Side-chain recognition between a minibinder and a Vibrio DNA polymerase

The target was a DNA-directed DNA polymerase from Vibrio, possibly a single domain of the enzyme.

Target sequence: MFEQYIKPNFDRKIIHIDMDCFYAAVEMRDFPQYRGRPLAVGGNEAQRGVLSTCNYEARKFGIRSAMPTAQAKKLCPQLLVVPGRMQVYKDVSAQIRAIFARYTKIIEPLSLDEAYLDVTECTHYKGSATLIAEAIRKDILDETGLTASAGVAQSSFWPR

The starting design was a helical minibinder of 63 residues: SILEEAIELLKKLPDRQRRQSKRIMEDILRSFGPNDENAARFLKWIFRRRLEKSFDDRFFEDQ

A model of the two together, with the target as the first chain:
């Protein structure tokens, strides 16, 4: 078996993108009556469900992802819990990945709403990883109505 | 160190996400070098985001 040696690329620019409150944000986009109210996507408490995601309003009550739905309802009796629409989330995921492809071919998808992108060879914005990340976030917002968060890493190019 | 902090966050992730996050850490450290502080801050940010979003996808497996 041959060992693969990956040579360090001291000029690499990596962007990590993840969607904010992904499933809940999609539901609030599509159902305006959910906006401004504590909302979670998850399983019904009668079926011993757990929450997938929740919006900011729900987080104020101490509700978090992976919390049992019954526990969340005790913290916030007015919590709206919806079962989710997986095909819609898959469709949005495909849409955001198409946006990523405008900037780089080197895309590592991590989940439906999360990826990291190697933008080292991207010439947009004179190769500014920060501006590329901001442009990706703007494209996502403009085209899906949803917000994303980004982190940027660039290696030191010139160690002494 | 910042990398030690990132590793502590990694250890708190559910098994499924922890395995993937370990691969992410290995890829990033290989690419930037094991002592690059920007890489360590990046990993810490990712793992903190993933810990906040940690979620068992079991309720969607039947979809």
């Amino acid at each position: 078996m041959f060992e693969q040696y990956i040579k360090p690329n001291f000029d690499r620019k990596i962007i990590h993108i993840d969607m904010d409150c992904f499933y809940a944000a999609v539901e609030m986009r599509d159902f305006p009556q959910y906006r401004g109210r504590p909302l979670a996507v998850g399983g019904n408490e009668a079926q011993r469900g757990v929450l997938s995601t929740c919006n900011y309003e729900a987080r104020k009550f101490g509700i978090r992802s992976a919390m049992p739905t019954a526990q969340a309802k005790k913290l916030c009796p007015q919590l709206l819990v919806v079962p989710g629409r997986m095909q819609v989330y898959k469709d949005v995921s495909a849409q955001i990945r198409a946006i990523f492809a405008r900037y780089t071919k080197i895309i590592e998808p991590l989940s439906l709403d999360e990826a990291y992108l190697d933008v080292t060879e991207c010439t947009h914005y004179k190769g500014s990883a920060t501006l590329i990340a901001e442009a990706i976030r703007k494209d996502i917002l403009d085209e899906t109505g949803l917000t994303a968060s980004a982190g940027v890493a660039q290696s030191s190019f010139w160690p002494r | 160190s910042i990398l030690e902090e990132a590793i502590e966050l990694l250890k708190k992730l559910p098994d499924r996400q922890r395995r993937q996050s370990k691969r992410i850490m290995e890829d990033i450290l290989r690419s930037f070098g094991p002592n690059d502080e920007n890489a360590a801050r990046f990993l810490k940010w990712i793992f903190r985001r993933r810990l906040e979003k940690s979620f068992d996808d079991r309720f969607f497996e039947d979809q």

The site lay largely across the target's strands and adjoining loops. It included a mostly nonpolar surface around Ile14, His16 and Ala153, bordered by Arg12 and Tyr116, an acidic cluster of Asp18, Asp20, Asp113 and Glu114, and a region around Tyr23 and Ser52. The binder met it with its second and third helices. All structures and binding effects described here were computed, and none was measured. Each trial mutated the best binder so far, called the parent sequence, and was compared with it.

Trial 1. Binder Glu26, in the second helix and without lasting contact with the target, was changed to Arg. Glu26 to Arg was predicted to be neutral for binding, and the parent sequence was kept. The arginine also stayed clear of the target, which probably explained why reversing the charge mattered so little.

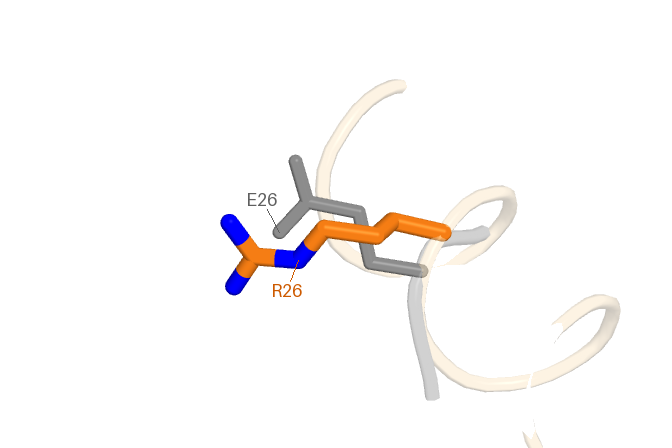
Glu26 to Arg, with the old side chain gray and the new one orange; target residues, blue in close-ups, are too distant to appear here. Throughout, dashed lines are the polar contacts of just the one model drawn; the discussion ignores those that don't recur across predictions.

Trial 2. Arg49 to Pro and Lys53 to Trp were made together in the binder's third helix. Arg49 had formed salt bridges with target Asp18 and Asp20, and Lys53 with target Asp18 and Asp113. The predicted consequence was greatly weakened binding, and the pair was discarded. The variant could not be placed reliably on the target. Both mutations removed positive charge facing the acidic cluster, and proline tends to break helices, but their effects could not be separated.

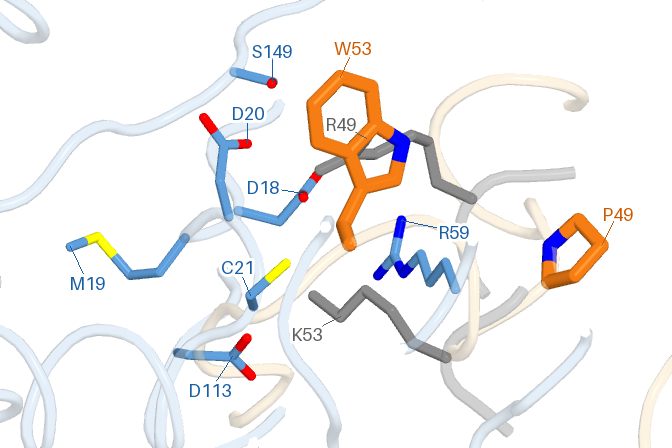
Arg49 to Pro and Lys53 to Trp, laid onto the parent's pose near target Asp18, Asp20 and Asp113.

Trial 3. Binder Phe32, which lay in the second helix against target Arg12, Ile14, Ala153, Gln154 and Ser155, became His. The prediction marked this mutation as affinity-reducing, and it was not kept. Histidine retained the polar neighbors but lost target Ile14 and Ala153, suggesting that a smaller, more polar ring covered the nonpolar surface poorly.

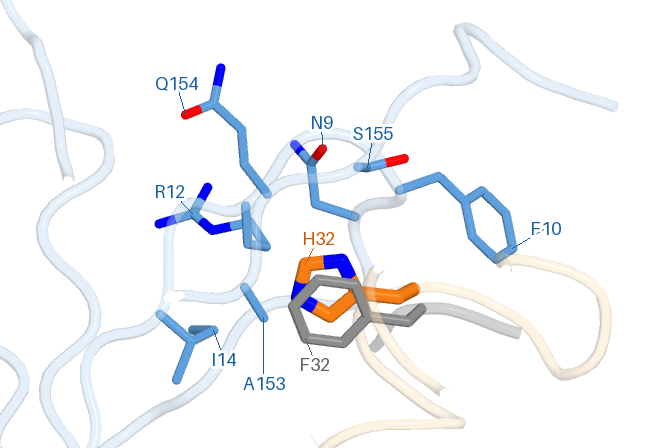
Phe32 to His beside target Arg12, Ile14, Ala153, Gln154 and Ser155.

Trial 4. The same binder Phe32, with its ring against target Ile14, Ala153 and their neighbors, was changed to Gly. This was computed to be unfavorable for binding, and Phe32 stayed. No dependable binding geometry emerged. Glycine has no side chain to bury and supports helices poorly; as with histidine, the likely cost was lost nonpolar packing.

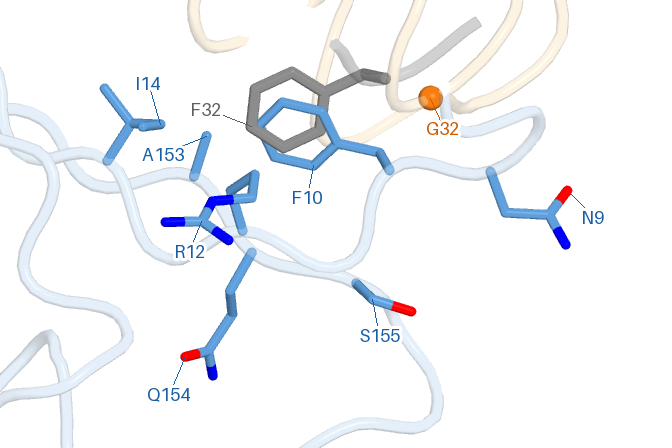
Phe32 to Gly near target Arg12, Ile14 and Ala153.

Trial 5. Gln20 to Met was combined with Asp27 to Glu in the binder's second helix. Gln20 had touched target Leu110 and hydrogen-bonded to its backbone, while Asp27 had hydrogen-bonded to target Tyr116. The modelled consequence was weakened binding, so the parent sequence stood. The binder's placement became uncertain. Methionine could not donate glutamine's hydrogen bond, and glutamate carried its charge farther out, but neither could be singled out as the cause.

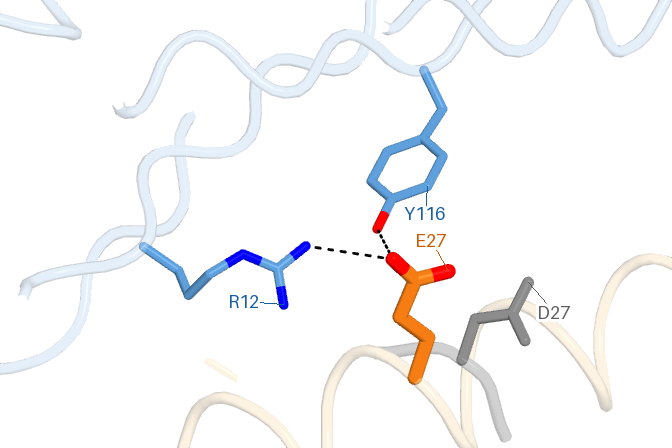
Asp27 to Glu near target Arg12 and Tyr116.

Trial 6. Binder Arg50, in the third helix, rested against target Glu114 in a salt bridge and was replaced by His. The mutation was predicted to be strongly affinity-reducing and was dropped. The complex no longer had a well-defined arrangement. Histidine is shorter and mostly uncharged at neutral pH, so it probably lacked both the reach and the charge to pair with the glutamate.

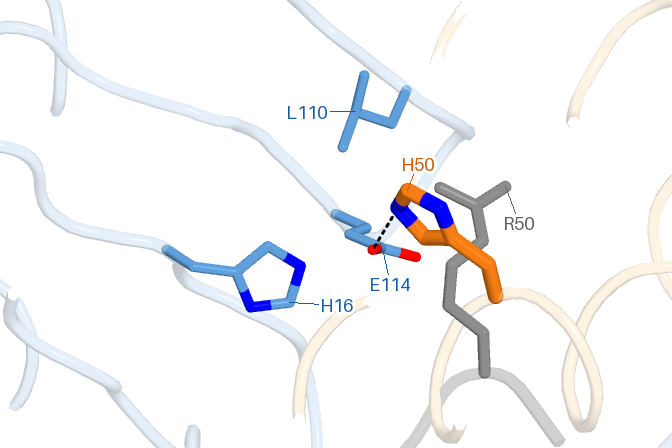
Arg50 to His near target His16, Leu110 and Glu114.

Trial 7. Phe42 to Arg accompanied Arg49 to Lys in the binder's third helix. Phe42 had covered target Ile14, His16 and Gly151 through Ala153, and Arg49 had paired with target Asp18 and Asp20. The combination was predicted to be highly unfavorable for binding and was rejected. It yielded no trustworthy pose. Placing a charge on a largely nonpolar surface may have been costly, and lysine bridges carboxylates less readily than arginine; either could have contributed.

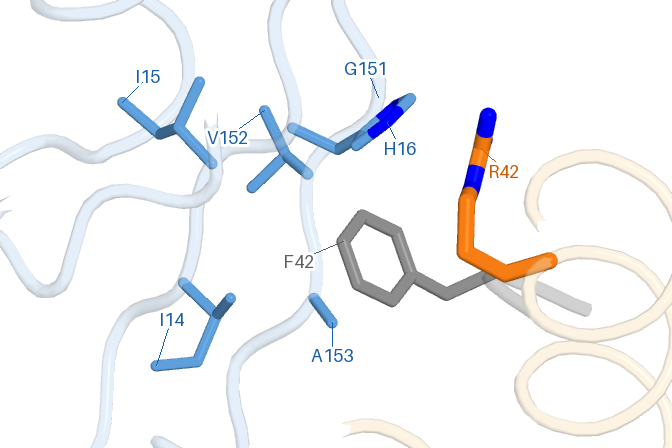
Phe42 to Arg over target Ile14, His16, Gly151, Val152 and Ala153.

Trial 8. Binder Lys53, the partner of target Asp18 and Asp113, was changed to His. The computed consequence was weakened binding, and lysine was retained. Histidine only grazed target Arg59 and Ser65, the binder shifted, and its loop residue Asp36 lost a hydrogen bond to the backbone of target Ser156. The acidic cluster apparently preferred a long, positively charged side chain here.

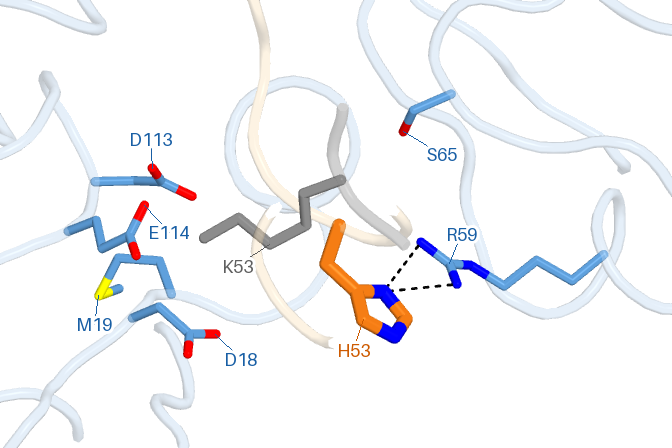
Lys53 to His among target Asp18, Arg59, Ser65 and Asp113.

Trial 9. The binder received Gln20 to Arg and Phe42 to Trp. Gln20 had hydrogen-bonded to the backbone of target Leu110, and Phe42 had lain over target Ile14, His16 and Gly151 through Ala153. The pair was classed as affinity-reducing in the prediction and set aside. Arg20 merely brushed target Pro109 and Leu110. Trp42 kept the old contacts, reached target Tyr116 and hydrogen-bonded to the backbone of target Gly151. Added contacts thus did not ensure improvement, and the responsible mutation remained unidentified.

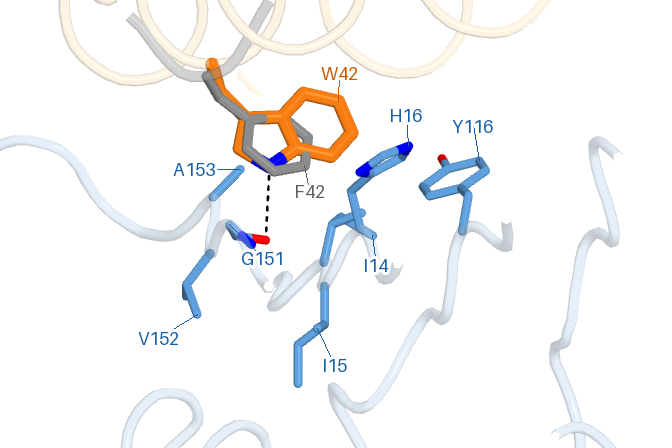
Phe42 to Trp near target Ile14, His16, Tyr116 and Gly151.

Trial 10. Binder Gln20, which touched target Leu110 and bonded to its backbone, was changed to Leu. This was modelled as neutral for binding, leaving the parent sequence unchanged. Leucine made no persistent target contact, while binder Asp27 gained a salt bridge with target Arg12 and binder Ile28 met target Tyr116. The glutamine's hydrogen bond seemed dispensable, or else these gains offset its loss.

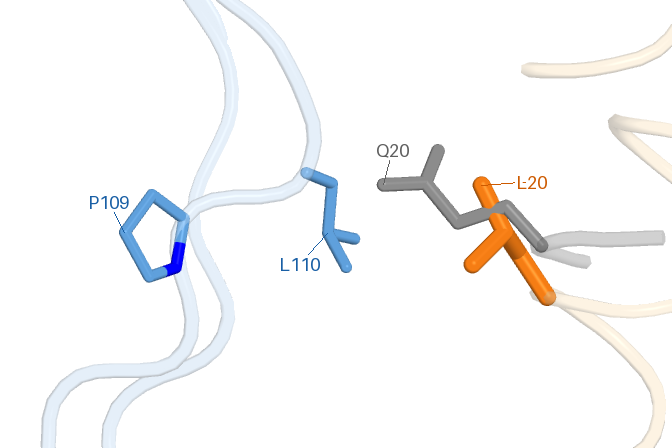
Gln20 to Leu near target Pro109 and Leu110.

Trial 11. Binder Asp56, late in the third helix and lacking any stable target contact, was changed to Glu. The predicted consequence was strengthened binding, and the variant became the parent sequence. Glu56 lay against target Tyr23, Ser52 and Thr53 and hydrogen-bonded to Thr53, although it also approached the like charge of target Asp113. Elsewhere, binder Arg23, Asp27 and Ile28 gained contacts with target Glu108, Arg12 and Tyr116, respectively. The extra methylene probably gave the side chain the reach that aspartate lacked.

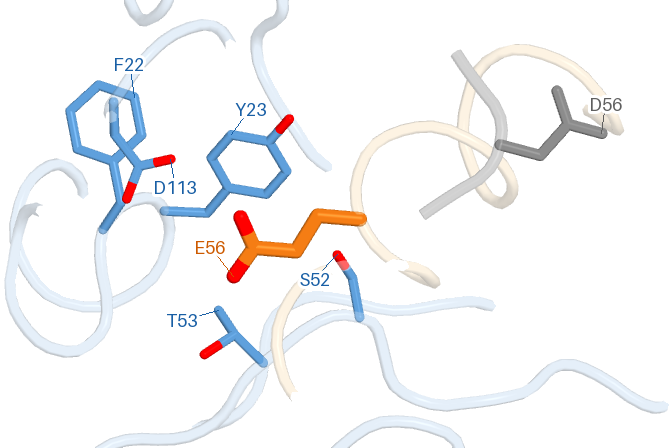
Asp56 to Glu near target Tyr23, Ser52, Thr53 and Asp113, with the old binder laid onto the new pose.

Trial 12. Ile24 to Phe and Phe55 to Asp were introduced together. Binder Ile24, in the second helix, had touched target Leu110 and Tyr116, and binder Phe55, in the third, target Ala66. The pair was predicted to be affinity-reducing and was not adopted. Phe24 kept only target Tyr116, while Asp55 lay against target Ser65 and Ala66. Binder Arg23 lost its salt bridge, and binder Asp27 and Ile28 lost their contacts with target Tyr116. A bulky ring unsettling the second helix and a charge replacing nonpolar packing were both plausible causes.

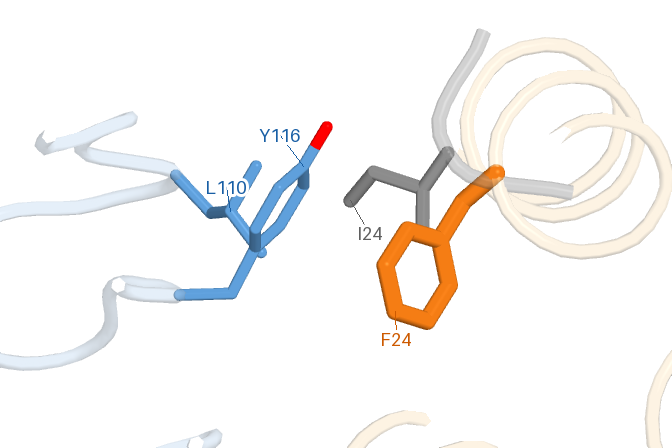
Ile24 to Phe beside target Leu110 and Tyr116.

Trial 13. Binder Ile46, which rested on target His16 from the third helix, was changed to Met. The mutation was computed to be favorable for binding and joined Glu56 in the parent sequence. Methionine touched the same histidine, and binder Glu56 no longer sat close to target Asp113. A flexible, unbranched side chain may have fitted more easily, though the contacts did not clearly explain the gain.

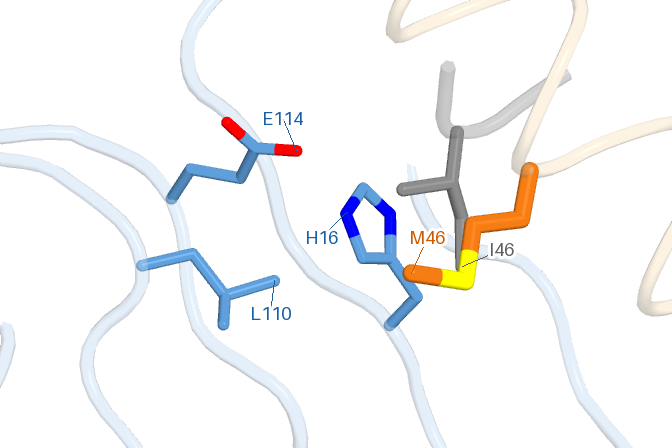
Ile46 to Met near target His16, Leu110 and Glu114.

Trial 14. Binder Asp27, now salt-bridged to target Arg12 and hydrogen-bonded to target Tyr116, was changed to Tyr. The expected consequence was greatly weakened binding, and aspartate was kept. Tyrosine hydrogen-bonded to target Arg12 and Asp118 and touched target Ile14, but could form no salt bridge. Binder Arg23, Ile28 and Ser31 also lost interactions with target Glu108, Tyr116 and Arg12, respectively. The large ring probably disturbed a polar network suited to a short carboxylate.

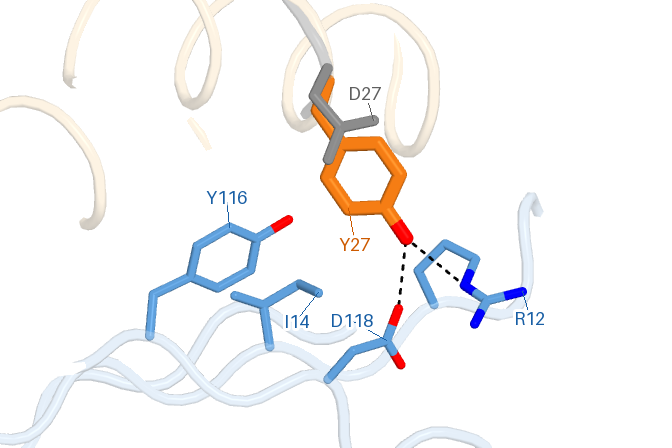
Asp27 to Tyr among target Arg12, Ile14, Tyr116 and Asp118.

Trial 15. Binder Glu26, still out of contact with the target, was changed to Arg in the current parent sequence. The prediction rated it affinity-neutral, and it was not carried forward. Arginine again found no target partner, consistent with an exposed position tolerant of either charge.

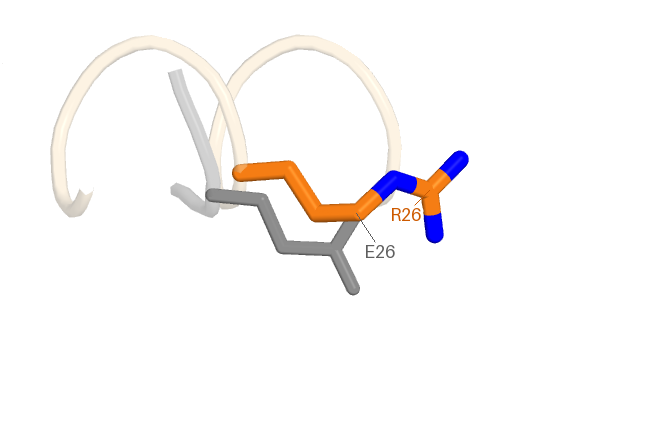
Glu26 to Arg, with no target residue near enough to be drawn.

Trial 16. Binder Ser31, which lay in the second helix against target Arg12 and hydrogen-bonded to it, became Val. This was predicted to be highly unfavorable for binding, and serine stayed. Valine still touched the arginine but made no hydrogen bond, and binder Asp27 lost its bond to target Tyr116. The position appeared to need a small polar group, and valine's branching may also have strained the helix.

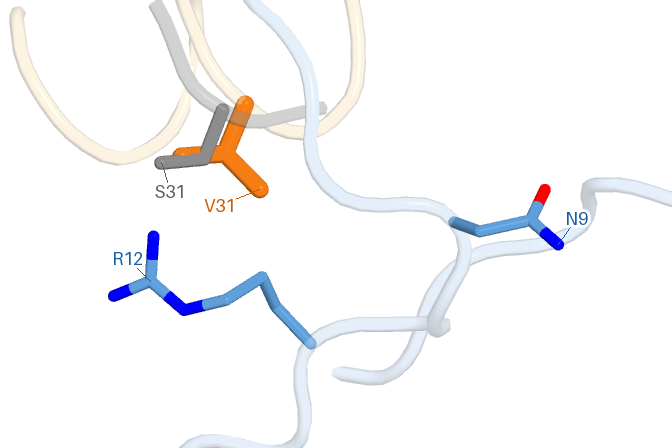
Ser31 to Val near target Asn9 and Arg12.

Trial 17. Binder Asp57, in the third helix and only glancing target Tyr23, was changed to Arg. The modelled consequence was strengthened binding, and Arg57 entered the parent sequence. It made only slight contact with target Ser52, so no direct interaction accounted for the gain. Exchanging negative for positive charge in the vicinity of the acidic cluster was a plausible explanation.

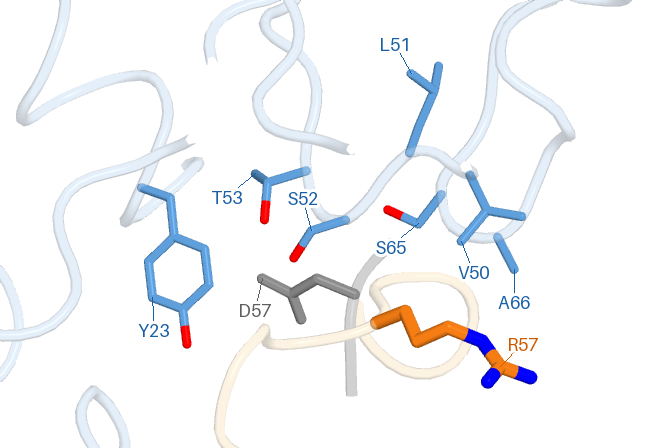
Asp57 to Arg near target Tyr23, Ser52 and Thr53.

Trial 18. Glu26 to Arg was combined with Ile28 to Phe in the binder's second helix. Glu26 had no lasting target contact, whereas Ile28 had touched target Ile14 and Tyr116. The pair was predicted to be affinity-enhancing, and both mutations were kept. Arg26 remained free, while Phe28 lay against target Ile14 and Ala153. Binder Ile24 gained contact with target Glu108 and binder Met46 with target Tyr116, which lost its hydrogen bond to binder Asp27. Since Arg26 alone had been neutral in earlier parents, better nonpolar coverage by Phe28 was a reasonable inference, but that mutation was never tested by itself.

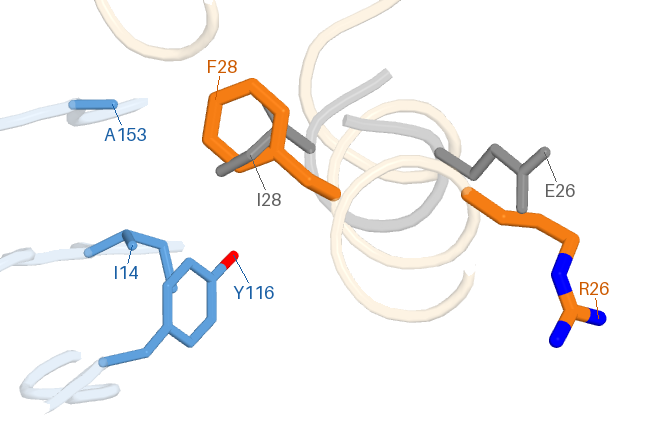
Ile28 to Phe and Glu26 to Arg, shown with target Ile14, Tyr116 and Ala153.

The best design overall carried Glu26 to Arg, Ile28 to Phe, Ile46 to Met, Asp56 to Glu and Asp57 to Arg. It was predicted to bind far better than the starting design, with a confidently modelled interface.

Final sequence: SILEEAIELLKKLPDRQRRQSKRIMRDFLRSFGPNDENAARFLKWMFRRRLEKSFERRFFEDQ

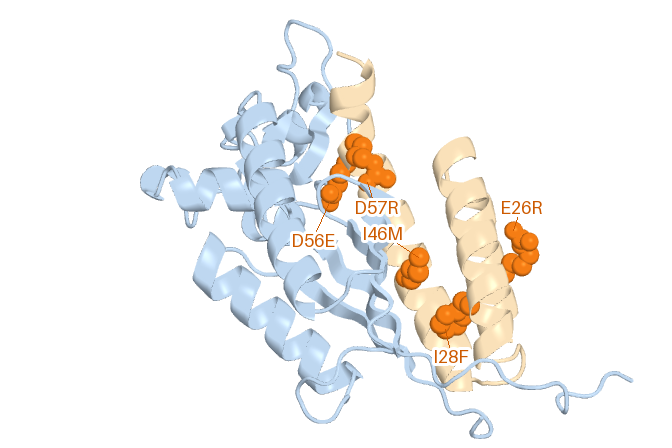
The final complex, with the target pale blue, the binder pale orange and the side chains that differ from the start as orange spheres.

On the nonpolar surface around target Ile14, His16 and Ala153, the predictions favored large hydrophobic side chains. Binder Phe28, Phe32, Phe42, Trp45 and Met46 covered this area in the final model, with the most direct evidence for Phe32 and Met46. At the acidic cluster, they favored long, positively charged side chains. Binder Arg49 paired with target Asp18 and Asp20, Lys53 with target Asp113, and both Arg50 and, in the final model, Arg57 with target Glu114.

Beside target Arg12, the predictions favored small polar residues, Asp27 and Ser31, although the binder's Asp27 had no steady contact in the final model. At binder position 56 they preferred glutamate, long enough to reach target Ser52 and Thr53. Binder positions 20 and 26 tolerated leucine and arginine, respectively. The changes to avoid, by these predictions, were shrinking Phe32, putting histidine in place of Arg50 or Lys53, and introducing a bulky ring at position 27 or a branched nonpolar side chain at position 31.